Swaps in a minibinder against a nitrogen fixation protein

The target was a nitrogen fixation protein from Alphaproteobacteria.

Target sequence: MSNQKTCPSTTGDTATAEIIGVIGTDGLVRNIPTPIPLTDEMRESVGPRPERIFRLAGPCMEGRCANWQNKACALIDRMREQAERLQLATDAADKLPRCAIRPTCVWWRQRGPEACQICPQVAYNPS

Starting binder: QLSKKEKKYIKKRYKILNKIIKILDASEDFDKKEVKRLVKEFMSLVREHYSPMARLFLRILKAYLKEYGLKPFLQ

The predicted pose of the binder on its target:
């Protein structure tokens, strides 16, 4: 329990999900300074897919997650590859965006600052 | 199920919140007058139709304004 890693890209199906960012109309995630628990009242008001407007964080499920490959979360690597393929701009490497969950974030642990520069683009959902 | 009125207010507040956040994140020399105007518009919508989603968006806005030293704009 004390070793729980945090997934920065969970869904509203995660009971303990917390809001850590807002997805802008430009498709980019902008993190809020402090996590806000996603309550049942909010879930009823926002509708079935809160992850379409908020970046949600929750426990990393590791091997129980479909994105877990080779003892690591593969999602951040696929999103890095996609960003390169689409020639999407990233912020300068010398300034980290704010993040309320960085110390336990599984992407931070895997990639450090590189993950944080890609992270705002990961929440894009063409659905 | 959300009412048509509630959906309308959620969209309006979400759009204004995103404009404020984008201005604040774009540069350190942001247009404080435009941010103040947008905050006033946001607060007017909260007063017109208070709801759990209005409270959530306001909580997010307060956190951003505090980080930038702009909490007085809420008054």
């Amino acid at each position: 329990m004390s070793n729980q890693k945090t997934c920065p890209s969970t869904t509203g199906d995660t009971a303990t999900a917390e809001i850590i960012g807002v997805i802008g109309t430009d498709g980019l995630v902008r993190n809020i300074p402090t996590p806000i628990p996603l309550t049942d009242e909010m879930r009823e008001s926002v509708g079935p897919r809160p992850e379409r407007i908020f970046r949600l964080a929750g426990p990393c499920m590791e091997g129980r997650c479909a994105n877990w490959q080779n003892k690591a979360c593969a999602l951040i690597d696929r999103m890095r590859e996609q960003a390169e393929r689409l020639q999407l701009a990233t912020d300068a490497a010398d300034k980290l965006p704010r993040c309320a969950i960085r110390p336990t974030c599984v992407w931070w642990r895997q990639r450090g600052p590189e993950a944080c520069q890609i992270c705002p683009q990961v929440a894009y959902n063409p659905s | 199920q959300l009412s048509k009125k509630e959906k309308k207010y959620i969209k309006k507040r979400y759009k204004i919140l995103n404009k404020i956040i984008k201005i604040l994140d774009a540069s350190e020399d942001f247009d404080k007058k435009e941010v103040k105007r947008l905050v006033k518009e946001f607060m007017s919508l909260v007063r017109e139709h208070y709801s759990p989603m209005a409270r959530l968006f306001l909580r997010i806005l307060k956190a951003y304004l505090k980080e930038y030293g702009l909490k007085p704009f809420l008054q």

All structures and binding effects here were model predictions, and experiments might show otherwise.

The first mutant made three swaps in the starting binder, D25→K, L56→Q and E67→G. D25 had formed salt bridges with target R30 and R98, E67 another with R98, and L56 had nestled among target I19, I36, M42 and F54. With these swaps, predicted binding was looser, and the starting design remained the template. No reliable placement emerged. Losing acids beside arginines and putting an amide in a greasy patch were both plausible causes.

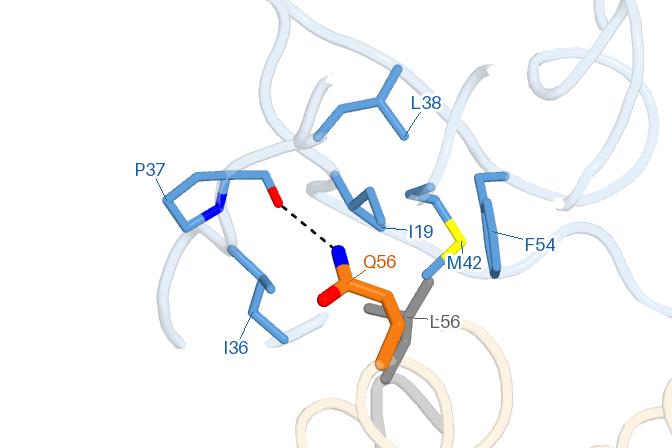
L56→Q among target I19, I36, M42 and F54, with the old side chain gray, the new one orange and the target blue. Throughout, dashed lines are the polar contacts of just the one model drawn; the text counts only contacts that most of the models share.

Next came N18→I, P52→R and R55→N. N18, in the binder's first helix, had grazed target V22 through T25, while P52 and R55, in its third, had met target E41, R55 through a salt bridge. The model said the interface held about level, and the template stayed. I18 rested against V22 and G24. N55 lost the bridge, but R52 formed one with E41, perhaps compensating.

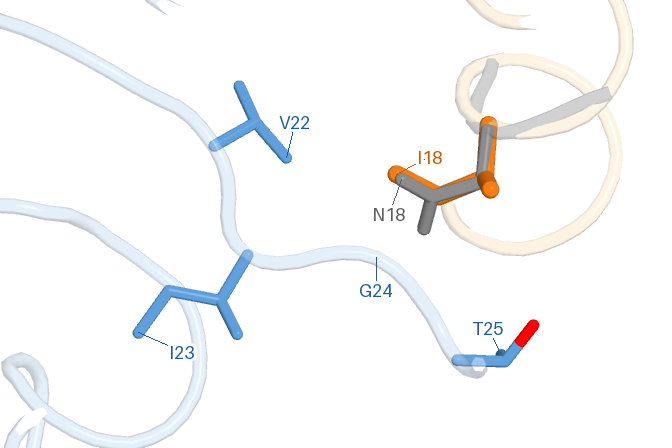
N18→I beside target V22, I23, G24 and T25.

E67→I and Y68→W replaced two partners of target R98, a salt-bridging acid and a hydrogen-bonding tyrosine. Against the template, the computed outcome was negative, and both were dropped. I67 still lay against target P33 and R98 but could not pair with the charge, while W68 found no lasting contact. The lost bridge may have contributed.

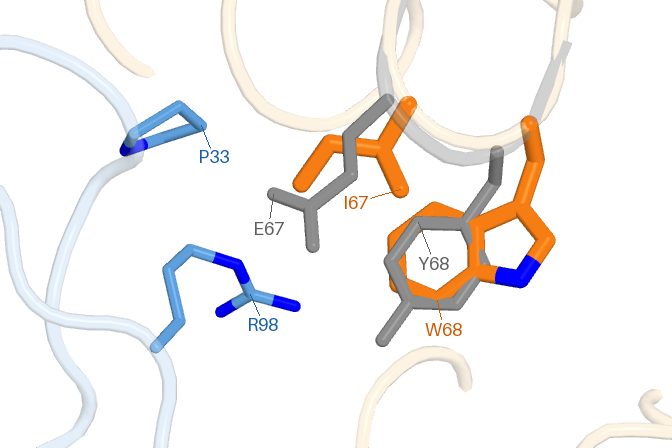
E67→I and Y68→W near target P33 and R98.

N18→D and K22→Y changed two marginal positions, the binder's K22 having only brushed target D26 and R30. In this mutant, the modelled interaction was roughly preserved, and the template was unchanged. D18 hydrogen-bonded to target T25 and paired with R30, while Y22 stayed peripheral. Binder I21 lost target V22, possibly offsetting the polar gains.

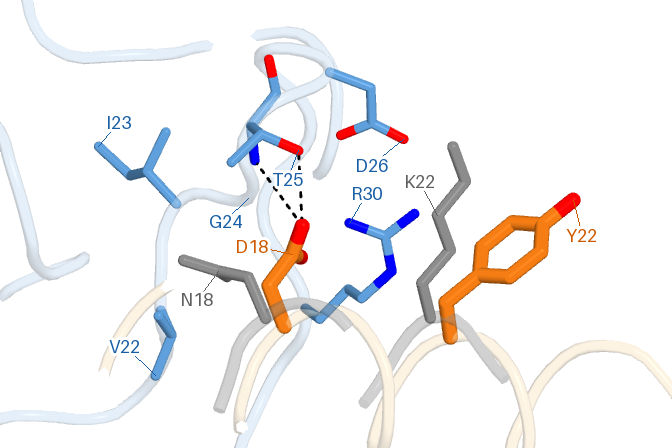
N18→D and K22→Y near target V22 through D26 and R30.

I21→P and I60→A removed two isoleucines that had leaned on target V22, with I21 also reaching R30 and I60 reaching F54. Predicted affinity was severely compromised, and the mutant was set aside. The model could not settle on a complex. Proline may have distorted the first helix, and alanine may have left a hydrophobic gap.

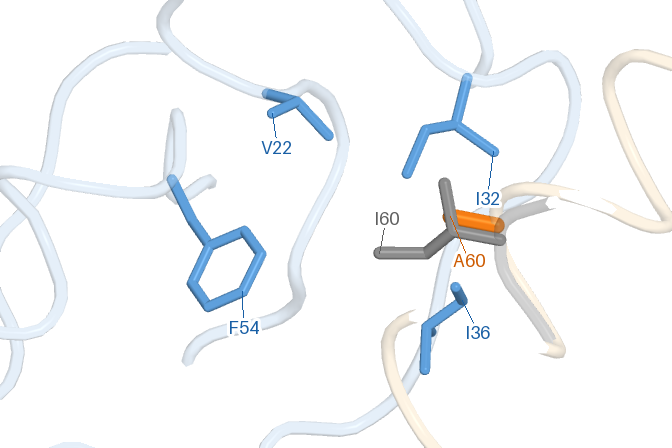
I60→A among target V22, I32, I36 and F54.

I60→A was then paired with E67→K, altering the contact with target V22 and F54 and the salt bridge to R98. Introducing them sharply decreased predicted affinity, so neither was kept. Again the placement was uncertain. The repeat cast suspicion on alanine, although a lysine facing R98 could also have been costly.

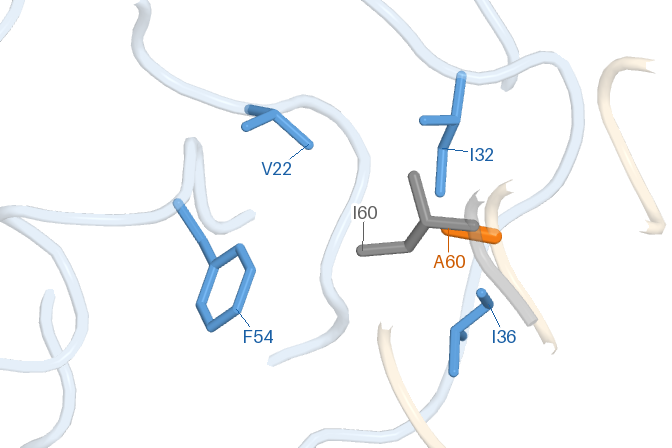
I60→A with target V22, I32, I36 and F54.

The next swaps were D25→T, E28→S and R59→Y. D25 had bridged target R30 and R98, the loop residue E28 had skimmed target K95, and R59 had lain against target I36. Looser binding was predicted, and the template stood. With no dependable structure, the cause was unclear, though removing acids near basic residues was a candidate.

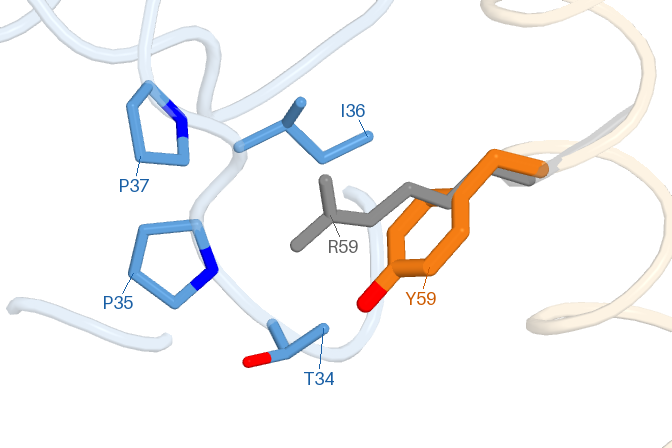
R59→Y beside target T34, P35, I36 and P37.

Y64→I was tested alone. The tyrosine had hydrogen-bonded to target R98 and the backbone of R30 and N31, and had covered I32 and P33. The model said this swap weakened the interface, and it was not adopted. I64 retained only I32, although binder Y68 now leaned on R98. Here the shorter, nonpolar side chain apparently could not replace the tyrosine's reach and hydrogen bonds.

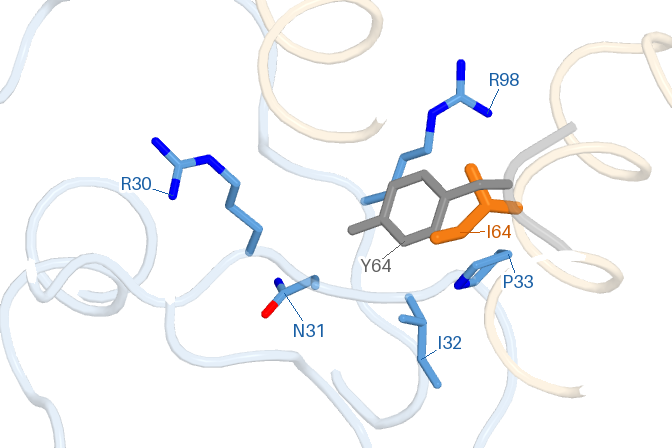
Y64→I beside target R30 through P33 and R98.

Y68→K removed the other tyrosine hydrogen-bonded to target R98. Compared with the template, the computed result was positive, and this mutant became the template. K68 had no stable partner, while binder N18 gained contact with target G24, and binder K22 with target R30. A small shift in seating was possible, but the lysine's own contacts did not explain the gain.

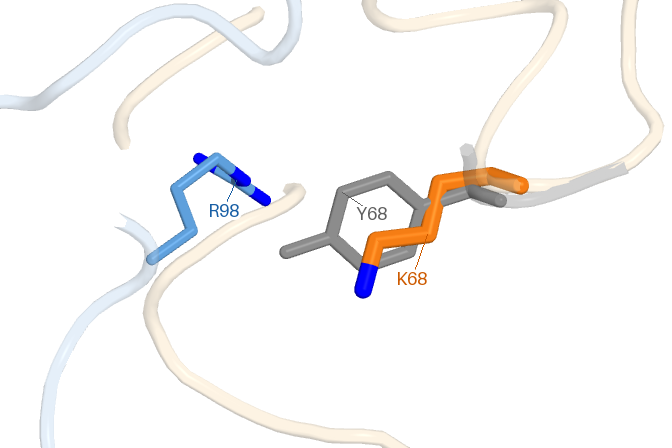
Y68→K near target R98.

L2→I, L56→Q and I60→M followed. L2, near the binder's N-terminus, had touched target S45, and the other two had covered the hydrophobic patch around target F54. In this mutant, the predicted interaction was greatly weakened, and the swaps were discarded. No trustworthy complex appeared. Polar Q56, shared with the first mutant, was the likeliest culprit, though it was never tested alone.

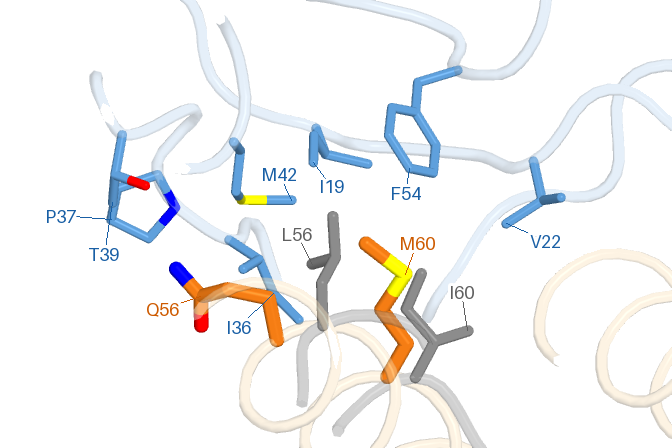
L56→Q and I60→M near target I19, V22, I36, M42 and F54.

L2→S and Y14→L were tried together. L2 had met target S45, while Y14 had hydrogen-bonded to the backbone of target I23 and rested on I53. Predicted affinity was improved, and both entered the template. S2 made no persistent contact, but L14 settled on target V22. Binder I10 reached target I53, L17 reached V22, and K22 paired with D26, while N18, I21 and I60 each gave up contact. The smaller leucine may have let the first helix reseat.

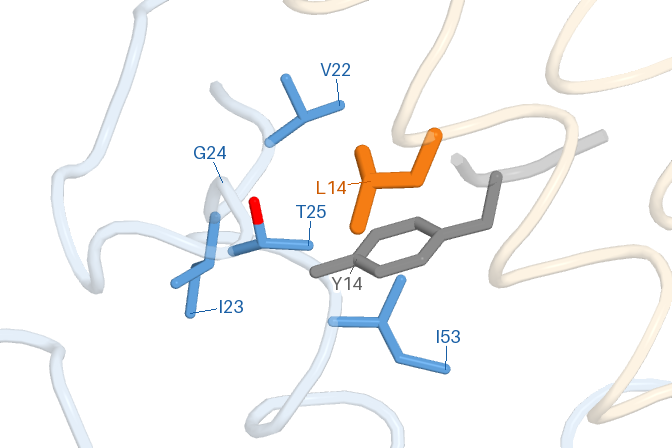
Y14→L beside target V22 through T25 and I53.

The next mutant carried L14→Y, M53→T and R55→N. L14 had touched target V22, M53 had spanned target M42, S45, V46 and F54, and R55 had bridged to E41. Introducing these greatly lowered predicted affinity, and the template was retained. Y14 regained its bond to I23, but the recent contacts of binder I10, L17 and K22 vanished. T53 hydrogen-bonded to S45 and V46 while losing M42 and F54, and N55 lost E41. The added hydrogen bonds seemingly could not cover these losses.

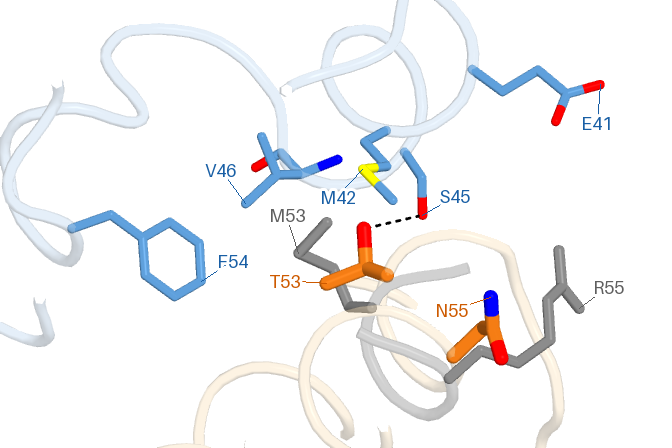
M53→T and R55→N near target E41, M42, S45, V46 and F54.

L17→F enlarged a first-helix residue lying against target V22. With phenylalanine there, looser binding was expected, so leucine stayed. F17 still touched V22, but binder L14 lost it, I10 lost target I53, and K22 lost target D26. The ring probably nudged the helix out of position.

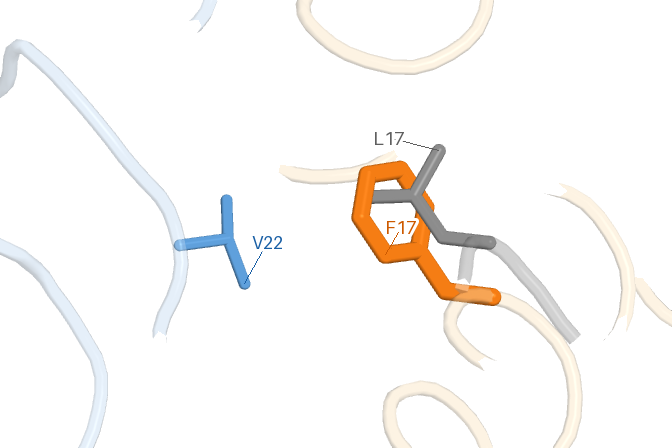
L17→F beside target V22.

R55→N and K68→W removed the salt bridge to target E41 and a positive charge close to target R98. The model said the interface was much weaker, and neither swap was carried forward. N55 had no regular partner, W68 only grazed R98, and binder I10 and L17 lost their contacts. Unlike the mutant with R52, this one offered E41 no replacement charge, which may have mattered.

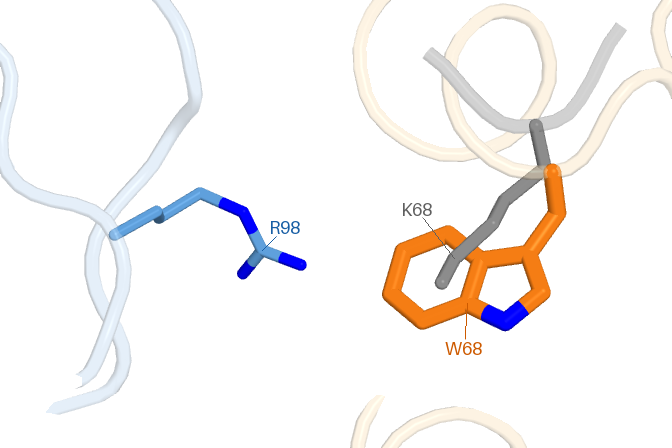
K68→W near target R98.

L14→Y was then made alone, replacing the leucine on target V22. Against the template, the computed outcome was negative, and L14 remained. Y14 bonded to the I23 backbone and touched T25 and I53, yet binder I10, L17 and K22 again lost their partners. This isolated position 14, suggesting that the fit of the whole helix outweighed the tyrosine's own contacts.

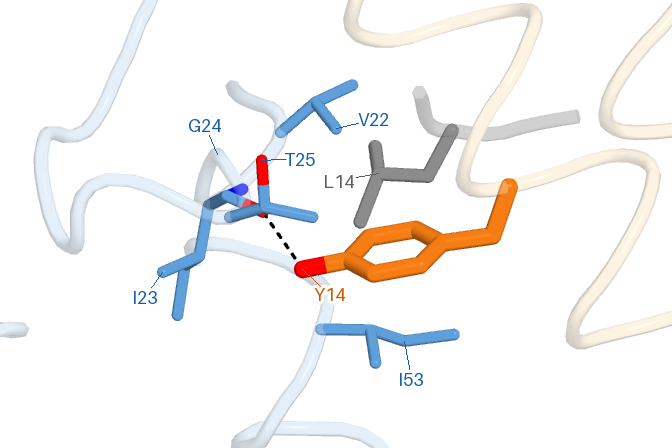
L14→Y beside target V22 through T25 and I53.

N18→L, P52→V and Y64→I came next. N18 had skimmed the target strand around G24, P52 had touched target E41 and S45, and Y64 had bonded to the backbone of target R30 and N31. In this mutant, the modelled interaction was strengthened, and it became the template. L18 lay on G24, V52 on E41 and M42, and I64 on P33. Since Y64→I alone had hurt an earlier template, the gain may have come from nonpolar contact at 18 or 52, or from the changed background.

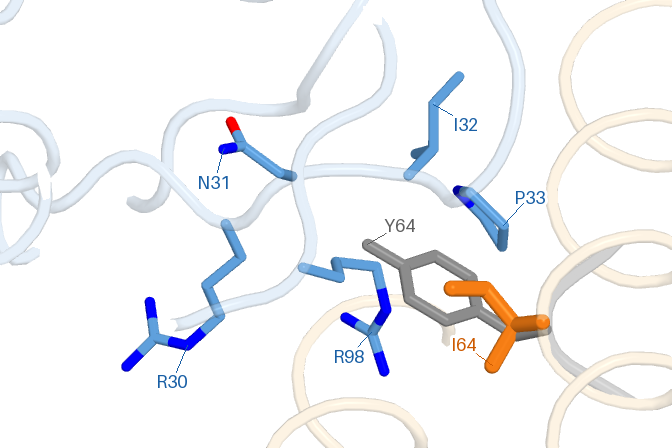
Y64→I with target R30 through P33 and R98.

D25→R, A63→R and E67→M replaced both acids paired with target R98 and a small residue against target P33. Predicted affinity was heavily compromised, and the template was kept. The model found no convincing arrangement. Charge repulsion near R98 and crowding at P33 were both possible.

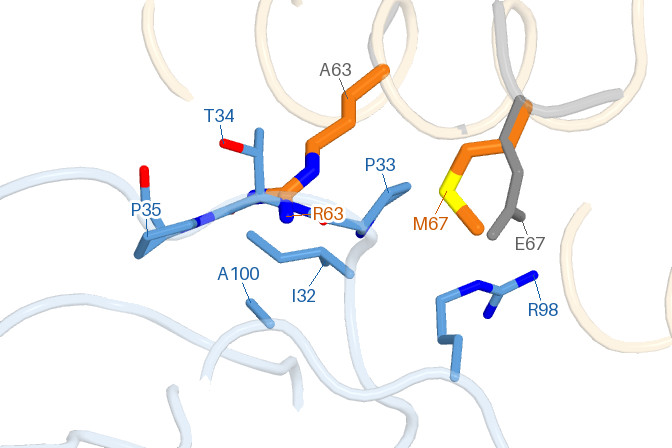
A63→R and E67→M, laid onto the template's pose, near target I32 through P35, R98 and A100.

L56→F put a ring where leucine had fitted among target I19, I36, M42 and F54. Introducing it greatly decreased predicted affinity, and it was rejected. F56 kept I36 and M42 but lost I19 and F54, and binder V52 lost M42. Despite gains by other binder residues, the ring seemed to fit this hollow poorly.

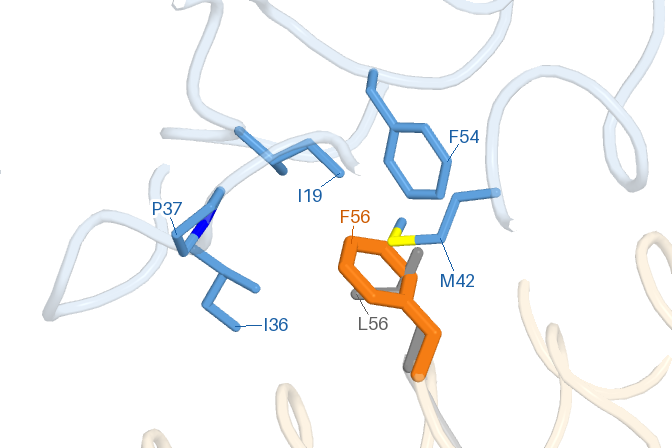
L56→F among target I19, I36, P37, M42 and F54.

The best design therefore carried L2→S, Y14→L, N18→L, P52→V, Y64→I and Y68→K. It was predicted to bind far better than the start, with a confidently modelled interface.

Final binder: QSSKKEKKYIKKRLKILLKIIKILDASEDFDKKEVKRLVKEFMSLVREHYSVMARLFLRILKAILKEKGLKPFLQ

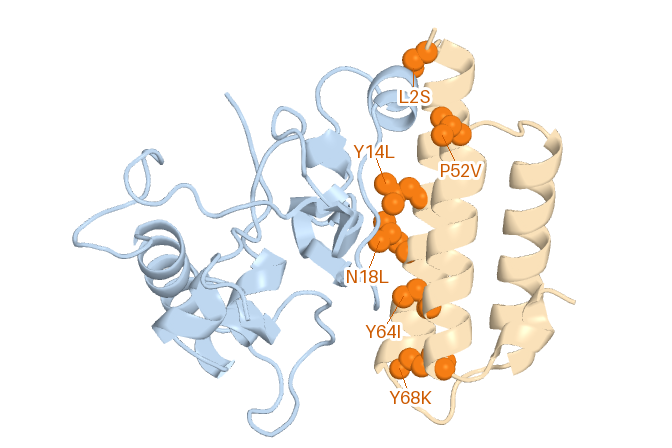
The final complex, with the target pale blue, the binder pale orange and side chains that differ from the start as orange spheres.

Overall, the predictions favored a hydrophobic third helix, with L56 among target I19, I36, M42 and F54, flanked by M53, F57 and I60. On the first helix, they favored leucine over aromatic rings at 14 and 17, near target V22. Nonpolar L18, V52 and I64, against target G24, M42 and P33, were favored as a set.

The predictions also favored keeping the acids D25 and E67 facing target R98, and a positive residue available to target E41, although these were only tested in combinations and R55 had no steady bridge in the final model. Lysine was preferred at 68 for unclear reasons. Phenylalanine at 56 was clearly disfavored, and glutamine at 56, alanine at 60, threonine at 53 and proline at 21 appeared only in mutants predicted to bind worse. Added hydrogen bonds did not reliably help, and well-fitted aliphatic side chains generally fared better.